Side-chain replacements in a nanobody against a DUF1330 protein

The starting design is a nanobody (VHH) that sits with all three CDR loops against a DUF1330 domain-containing protein from Actinomycetota. Every structure and binding effect described here is computed, and none is measured.

Target: MAAYLVGIQTIVDSDALNRYIKAALPSMSEFGAKPLAVDLHAEVLEGTQKPPGSRVVIVEFESKEKLLAWYNSDGYQIAMRERVGALDGFALIADGLPT

Starting nanobody: EVQLVESGGGLVQAGGSLRLSCAASGSDLVFYESRWYRQAPGKQRELVASIILGLTTKYVDSVKGRFTISRDNAENTLYLQMNSLKPEDTAVYYCWDSSAVNPDIHYWGQGTQVTVSS

The predicted pose of the binder on its target:
Amino acid sequence: MAAYLVGIQTIVDSDALNRYIKAALPSMSEFGAKPLAVDLHAEVLEGTQKPPGSRVVIVEFESKEKLLAWYNSDGYQIAMRERVGALDGFALIADGLPT
Amino acid sequence: EVQLVESGGGLVQAGGSLRLSCAASGSDLVFYESRWYRQAPGKQRELVASIILGLTTKYVDSVKGRFTISRDNAENTLYLQMNSLKPEDTAVYYCWDSSAVNPDIHYWGQGTQVTVSS
Repeated sequence: MAAYLVGIQTIVDSDALNRYIKAALPSMSEFGAKPLAVDLHAEVLEGTQKPPGSRVVIVEFESKEKLLAWYNSDGYQIAMRERVGALDGFALIADGLPT
Repeated sequence: EVQLVESGGGLVQAGGSLRLSCAASGSDLVFYESRWYRQAPGKQRELVASIILGLTTKYVDSVKGRFTISRDNAENTLYLQMNSLKPEDTAVYYCWDSSAVNPDIHYWGQGTQVTVSS
């Protein structure tokens, strides 16, 4: 059952974001991350609450176990050092539908 | 200033192989999506292959199984391995990259000629 990393964010520092993405790519490859969306201009379709930003990122992993293994990996955690101050908002995990 | 430079084109016999490269210069940008396009004389430019963050690939049907797109993220270089080349693959090949930070921003290479003789 697939799992999805969903980020809903604002870019605070574009150069830091570039460095973070560059540093994260090897671990994403190792753990089979599949980017599905990067949208800077995500639109609120309905509702009165405002999300923390309009940058929406969706990344698929083959399982929640793989996603968590990636997140906790040494390679990704080193890349996280570059992410400090780059983004504001949150990222969450969503389970895919059973197949 | 980001510049994309293709190389590896040339003249090759049908059934042969070529490997195209596309190097980015002028910045340390990470790219979100990379594409190879081609344009034959008198035809519109067409997508050949794409790759997202060096991970997810897509191909047009006419090249599936013969062409392989890849990216070396450490060298920031995009490749197109072209095997079993046919005369109808003759075209100018262009690379295209979009910024990972802002995918609305994209860059084109100047093109490299591939000619496949029978």

Residues are numbered sequentially along each chain, without an antibody numbering scheme. CDR1 lies on the target's helical residues N18, I21 and K22 and reaches its strand residue V38. CDR2 covers target L25, S29 and P35, while CDR3 stretches from the helix to target L40 and H41. Every replacement is in the nanobody, and each design is compared with the current lead, initially the starting design.

1. What happens with L29I and P103A? In CDR1, L29 only grazes target N18; in CDR3, P103 rests on target V38 and L40. Prediction: the design ranks lower. I29 stays peripheral, A103 trades V38 for H41, and nanobody N102 loses L40. Alanine may be too small to cover the hydrophobic patch, although either replacement could be responsible.

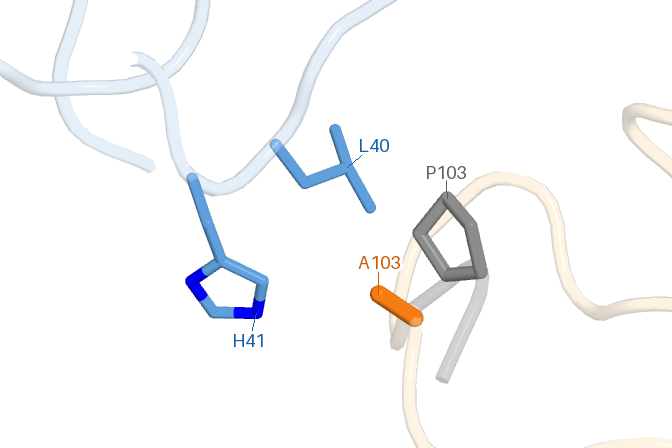
P103A near target L40 and H41, with the old binder laid onto the new pose; close-ups show old side chains in gray, new ones in orange and target residues in blue. These views use one predicted model apiece and draw its polar contacts as dashes; the text goes by what most predictions agree on, which may be fewer bonds.

2. How do D28V and L29Q fare? D28, in CDR1, packs and forms a salt bridge with target K22, and its backbone hydrogen-bonds to target N18, which L29 brushes. Prediction: the ranking is essentially unchanged, and the current lead stays. V28 gives up K22 but keeps the backbone bond, and Q29 remains marginal. The salt bridge appears dispensable, perhaps because water competes for such charges.

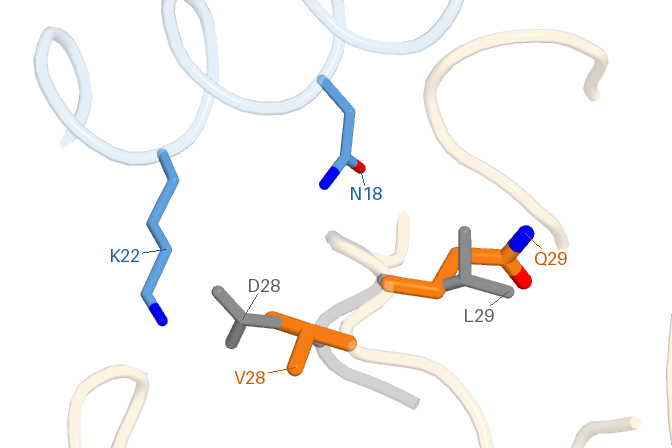
D28V and L29Q beside target N18 and K22.

3. What about D28F with Y32H? D28 engages target N18 and K22, and Y32 in CDR1 lies against target V38. Prediction: the pair is computed to be strongly unfavorable, with no reliable binding arrangement. Phenylalanine may be too bulky, or histidine too polar for V38, but there are no dependable contacts to check.

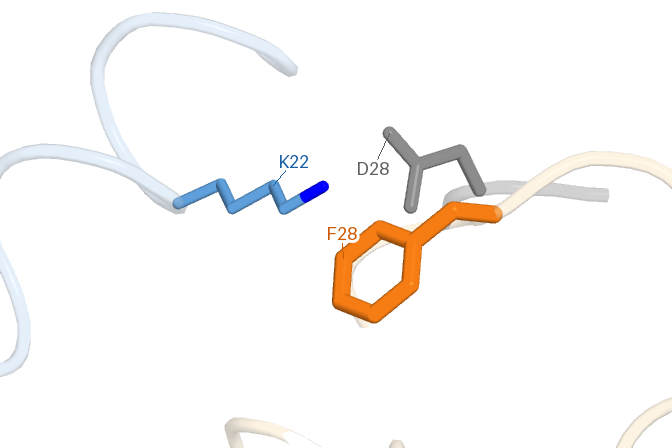
D28F with target K22.

4. Where do L53I and D104Y take us? L53 in CDR2 touches target L25 and P35; D104 in CDR3 hydrogen-bonds to target H41. Prediction: the modelled interaction gets weaker. I53 keeps the same partners, while Y104 lies against L40 and H41 and bonds to target D39 instead. The new contacts may not repay the lost H41 bond, or isoleucine's branching may fit less well.

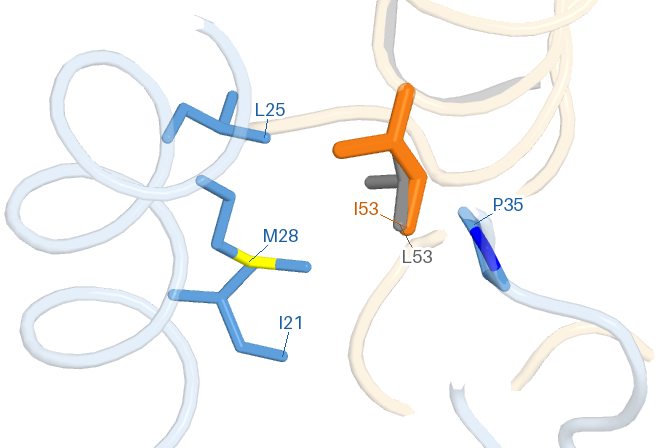
L53I among target I21, L25, M28 and P35.

5. Does N102L change anything? This CDR3 asparagine leans on target L40. Prediction: the replacement is expected to reduce affinity. Though more hydrophobic, L102 scarcely reaches L40. Asparagine may favor a loop shape that leucine supports less well.

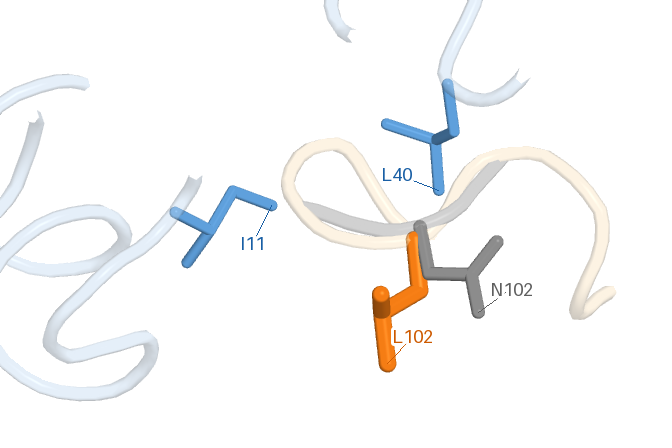
N102L near target I11 and L40.

6. What follows from V30L and L55F? V30 in CDR1 nestles among target N18, I21 and K22, with a backbone hydrogen bond to N18; L55 in CDR2 covers target S29 and P35. Prediction: the design ranks far lower and finds no convincing placement. Both side chains grow, so crowding is plausible, but we cannot say where.

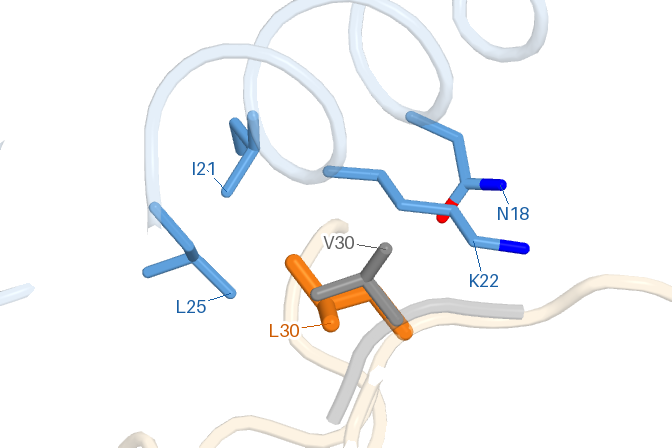
V30L with target N18, I21, K22 and L25.

7. And L29F with N102K? L29 skims target N18, and N102 contacts target L40. Prediction: the combination is computed to be unfavorable. F29 and K102 hardly touch those partners, though nanobody P103 picks up target H41. As in design 5, removing the asparagine may disturb the loop, with any effect of F29 unresolved.

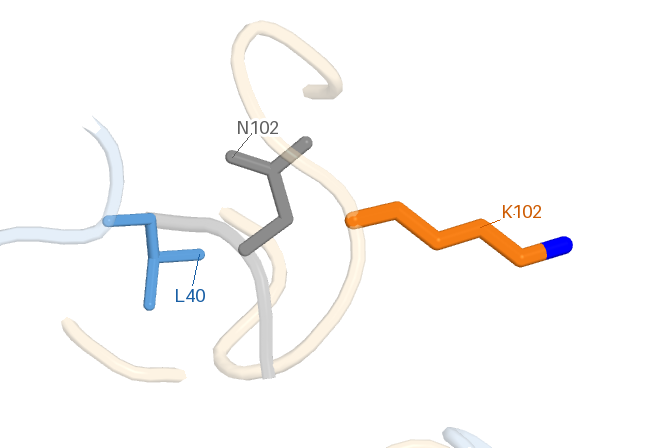
N102K beside target L40.

8. How does CDR2 respond to L53Y and L55K? L53 meets target L25 and P35, and L55 meets target S29 and P35. Prediction: the modelled interaction weakens. Y53 retains both partners, but K55 leaves P35 and only brushes S29. A flexible, charged side chain probably suits this uncharged surface poorly, although Y53 may share the cost.

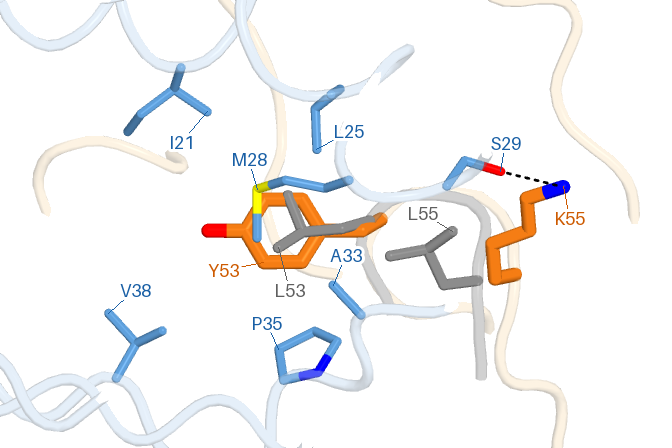
L53Y and L55K with target I21, L25, M28, S29, A33, P35 and V38.

9. What do V30I and Y32W do? V30 sits against target N18, I21 and K22, and Y32 against target V38. Prediction: the design ranks about level, so the current lead stays. I30 keeps the backbone bond and K22 but no longer packs against N18 or I21, whereas W32 spreads over target P35, A37 and V38. A loss at one site may offset a gain at the other.

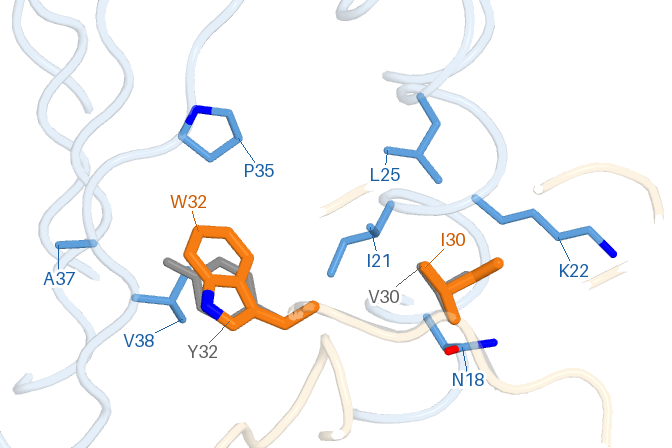
V30I and Y32W with target N18, I21, K22, L25, P35, A37 and V38.

10. What is the effect of A100L? The methyl group of A100, in CDR3, rests on target I21. Prediction: it is expected to reduce affinity sharply, and no trustworthy complex emerges. With only one replacement involved, the likely reading is that leucine does not fit this space.

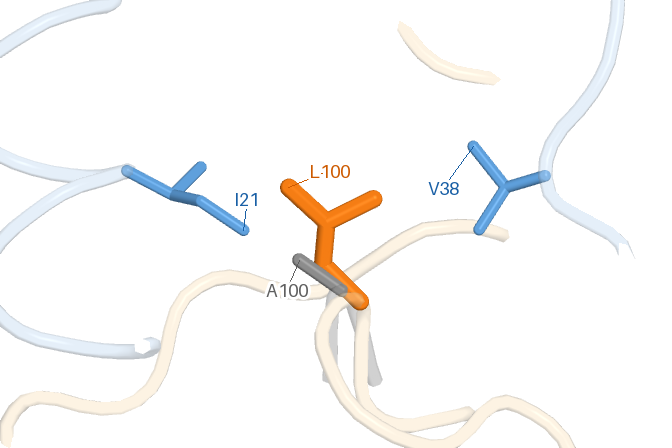
A100L with target I21 and V38.

11. Does L29M matter? L29 has only a glancing contact with target N18. Prediction: the design ranks higher and becomes the current lead. M29 is just as peripheral, so its contacts do not explain the gain; it may influence how CDR1 folds.

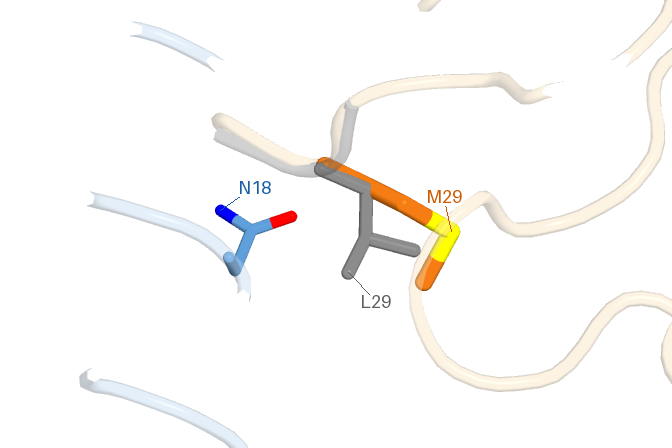
L29M near target N18.

12. What comes of L55Y and S99P? In the current lead, L55 touches target M28, S29 and P35, while S99 in CDR3 has no lasting target contact. Prediction: the modelled interaction gets stronger, and both replacements are carried forward. Y55 lies against target S29 and A33 and hydrogen-bonds to the A33 backbone. P99 stays off the target, and nanobody N73 and V101 lose target L25 and S14, respectively. The new bond may anchor CDR2 and proline may stiffen CDR3, but their shares cannot be separated.

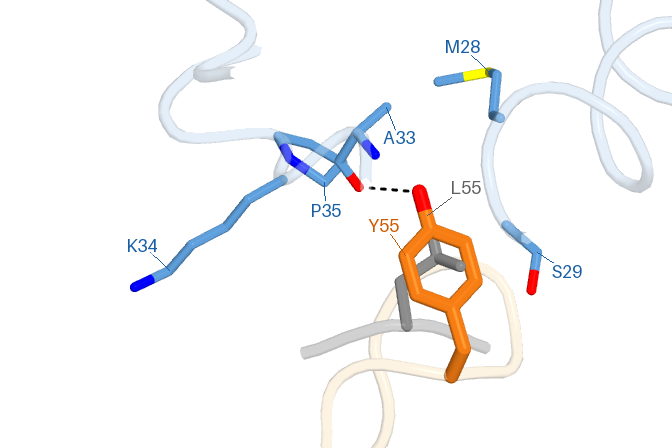
L55Y with target M28, S29, A33, K34 and P35.

13. How about D104T? D104 makes a hydrogen bond with target H41. Prediction: the replacement is computed to be unfavorable. T104 barely reaches the histidine. Together with design 4, this suggests that aspartate's carboxylate is well placed to bond with H41.

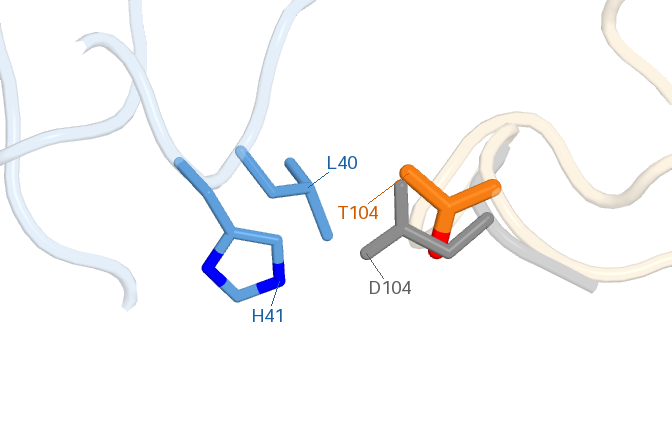
D104T near target L40 and H41.

14. What should we expect of Y55I and N102H? Y55 contacts target S29 and A33 and bonds to the A33 backbone; N102 touches target L40. Prediction: the design ranks much lower. I55 reaches only target P35, and H102 merely skims L40. Isoleucine has no side-chain hydrogen-bond donor, and losing that anchor probably compounds the loss of the asparagine.

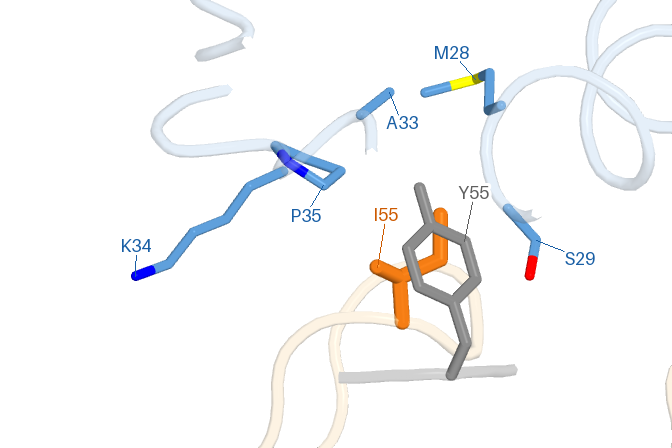
Y55I with target M28, S29, A33, K34 and P35.

15. What does V30Q bring? V30 packs against target N18, I21 and K22 and bonds to N18 through its backbone. Prediction: it is expected to reduce affinity. Q30 keeps the bond and K22 but loses the other packing, even as nanobody D28 regains a K22 salt bridge absent from the current lead. I30 shed the same packing, so compact valine seems the closer fit.

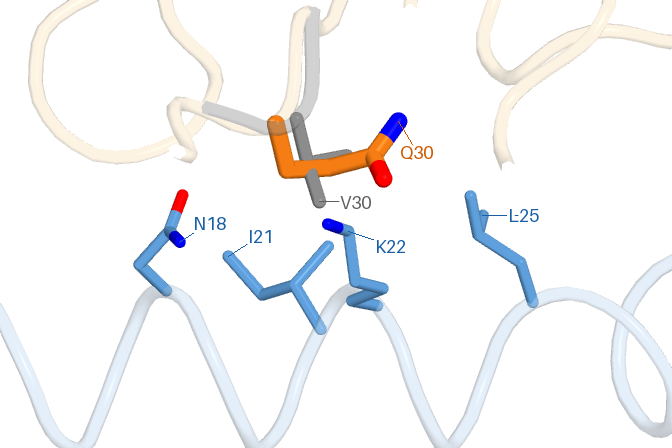
V30Q with target N18, I21, K22 and L25.

16. How do Y32L and P103V compare? Y32 touches target V38, and P103 touches target V38 and L40. Prediction: the pair is expected to enhance affinity, and this design becomes the current lead. L32 and V103 keep those partners; nanobody D104 now also packs against target H41, while N102 slips off L40. Aliphatic side chains may fit the patch more snugly, though neither replacement is tested alone. Any value in N102 seems to lie beyond its L40 contact.

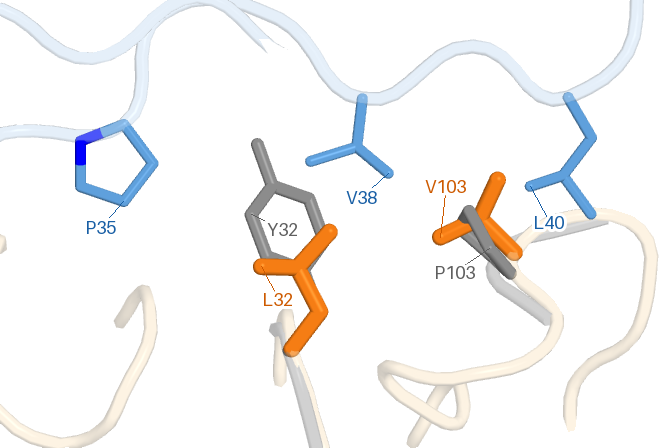
P103V and Y32L with target P35, V38 and L40.

17. What happens on making I52D and Y55F? I52 in CDR2 rests on target P35, and Y55 holds target S29 and A33, bonding to the latter's backbone. Prediction: the modelled interaction gets weaker. D52 hardly touches P35, nanobody L53 loses it too, and F55 has no persistent target contact. Both the missing hydroxyl and a charge beside a nonpolar proline could contribute.

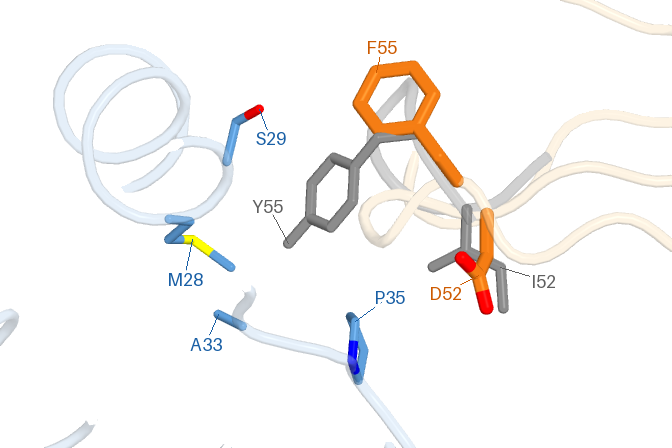
Y55F and I52D with target M28, S29, A33 and P35.

18. What of D28N and N102P? D28 now contributes just its backbone bond to target N18, and N102 only grazes target L40. Prediction: the pair is computed to be highly unfavorable. N28 preserves the bond and P102 reaches target I11, but nanobody A100 loses target I21, and V103 loses target V38 and L40. These losses cluster in CDR3, suggesting that proline's constrained backbone distorts the loop.

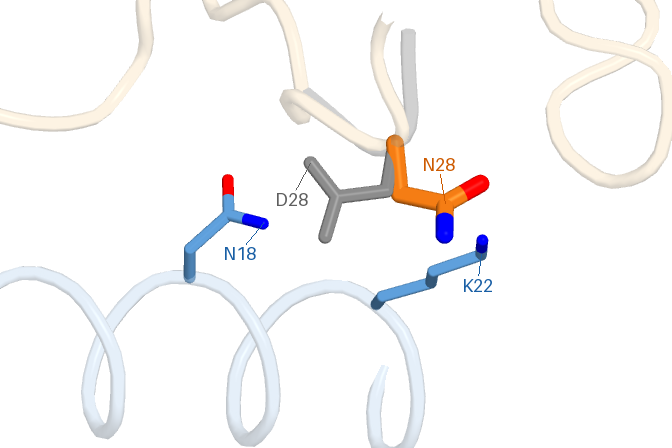
D28N beside target N18 and K22.

19. Where do L32A and Y55E leave us? L32 covers target V38, while Y55 lies on target S29 and A33 and bonds to the A33 backbone. Prediction: the design ranks far lower, without a credible docked structure. Alanine probably leaves V38 uncovered, and charged glutamate cannot donate tyrosine's hydrogen bond; either might account for the drop.

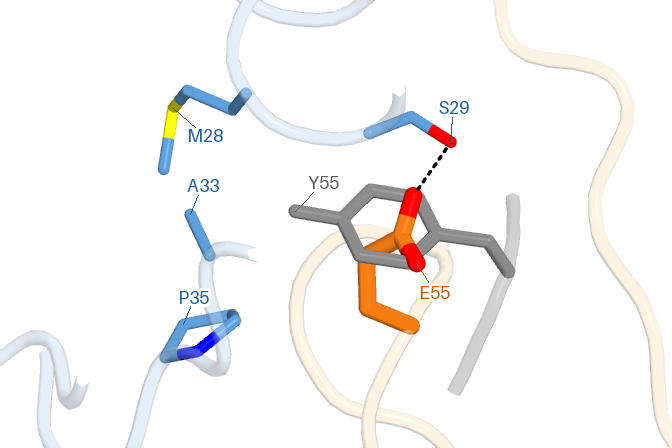
Y55E with target M28, S29, A33 and P35.

The best design overall is design 16, carrying L29M, Y32L, L55Y, S99P and P103V. It ranks far above the start, and its interface is predicted with confidence.

Final nanobody: EVQLVESGGGLVQAGGSLRLSCAASGSDMVFLESRWYRQAPGKQRELVASIILGYTTKYVDSVKGRFTISRDNAENTLYLQMNSLKPEDTAVYYCWDSPAVNVDIHYWGQGTQVTVSS

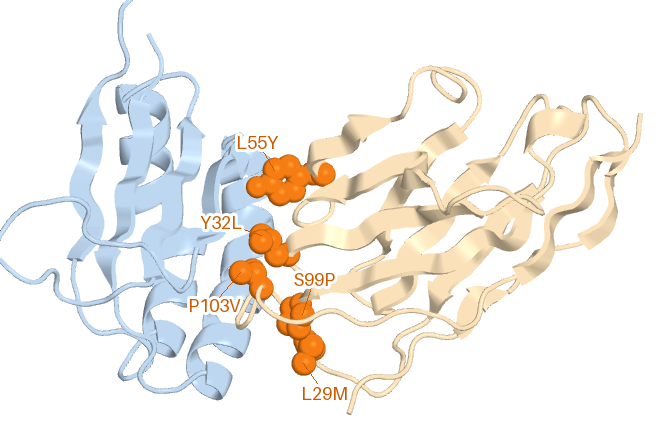
The final complex, with the target in pale blue, the nanobody in pale orange and side chains that differ from the start as orange spheres.

What does this target want from a binder? Along its helical face, the predictions favor compact side chains: nanobody V30 and A100 against target I21, and V101 against target L17 and N18. The backbones of nanobody residues 28 and 30 bond to N18, while the salt bridge to target K22 appears optional. Across the strands, they favor medium-sized hydrophobic residues: nanobody I52 and L53 on target P35, L32 on target V38, and V103 on target V38 and L40. L53 and framework N73 also cover target L25.

The favored polar anchors are nanobody Y55, bonding to the target's A33 backbone, and D104, bonding to target H41. M29, N102 and possibly P99 seem to help with little direct contact. The predictions argue against bulk at nanobody position 100, glutamine at 30, and replacing N102 or D104. With less certainty, since these changes come in pairs, they also disfavor charge at 52 or 55, losing the Y55 hydroxyl, and alanine at 32 or 103.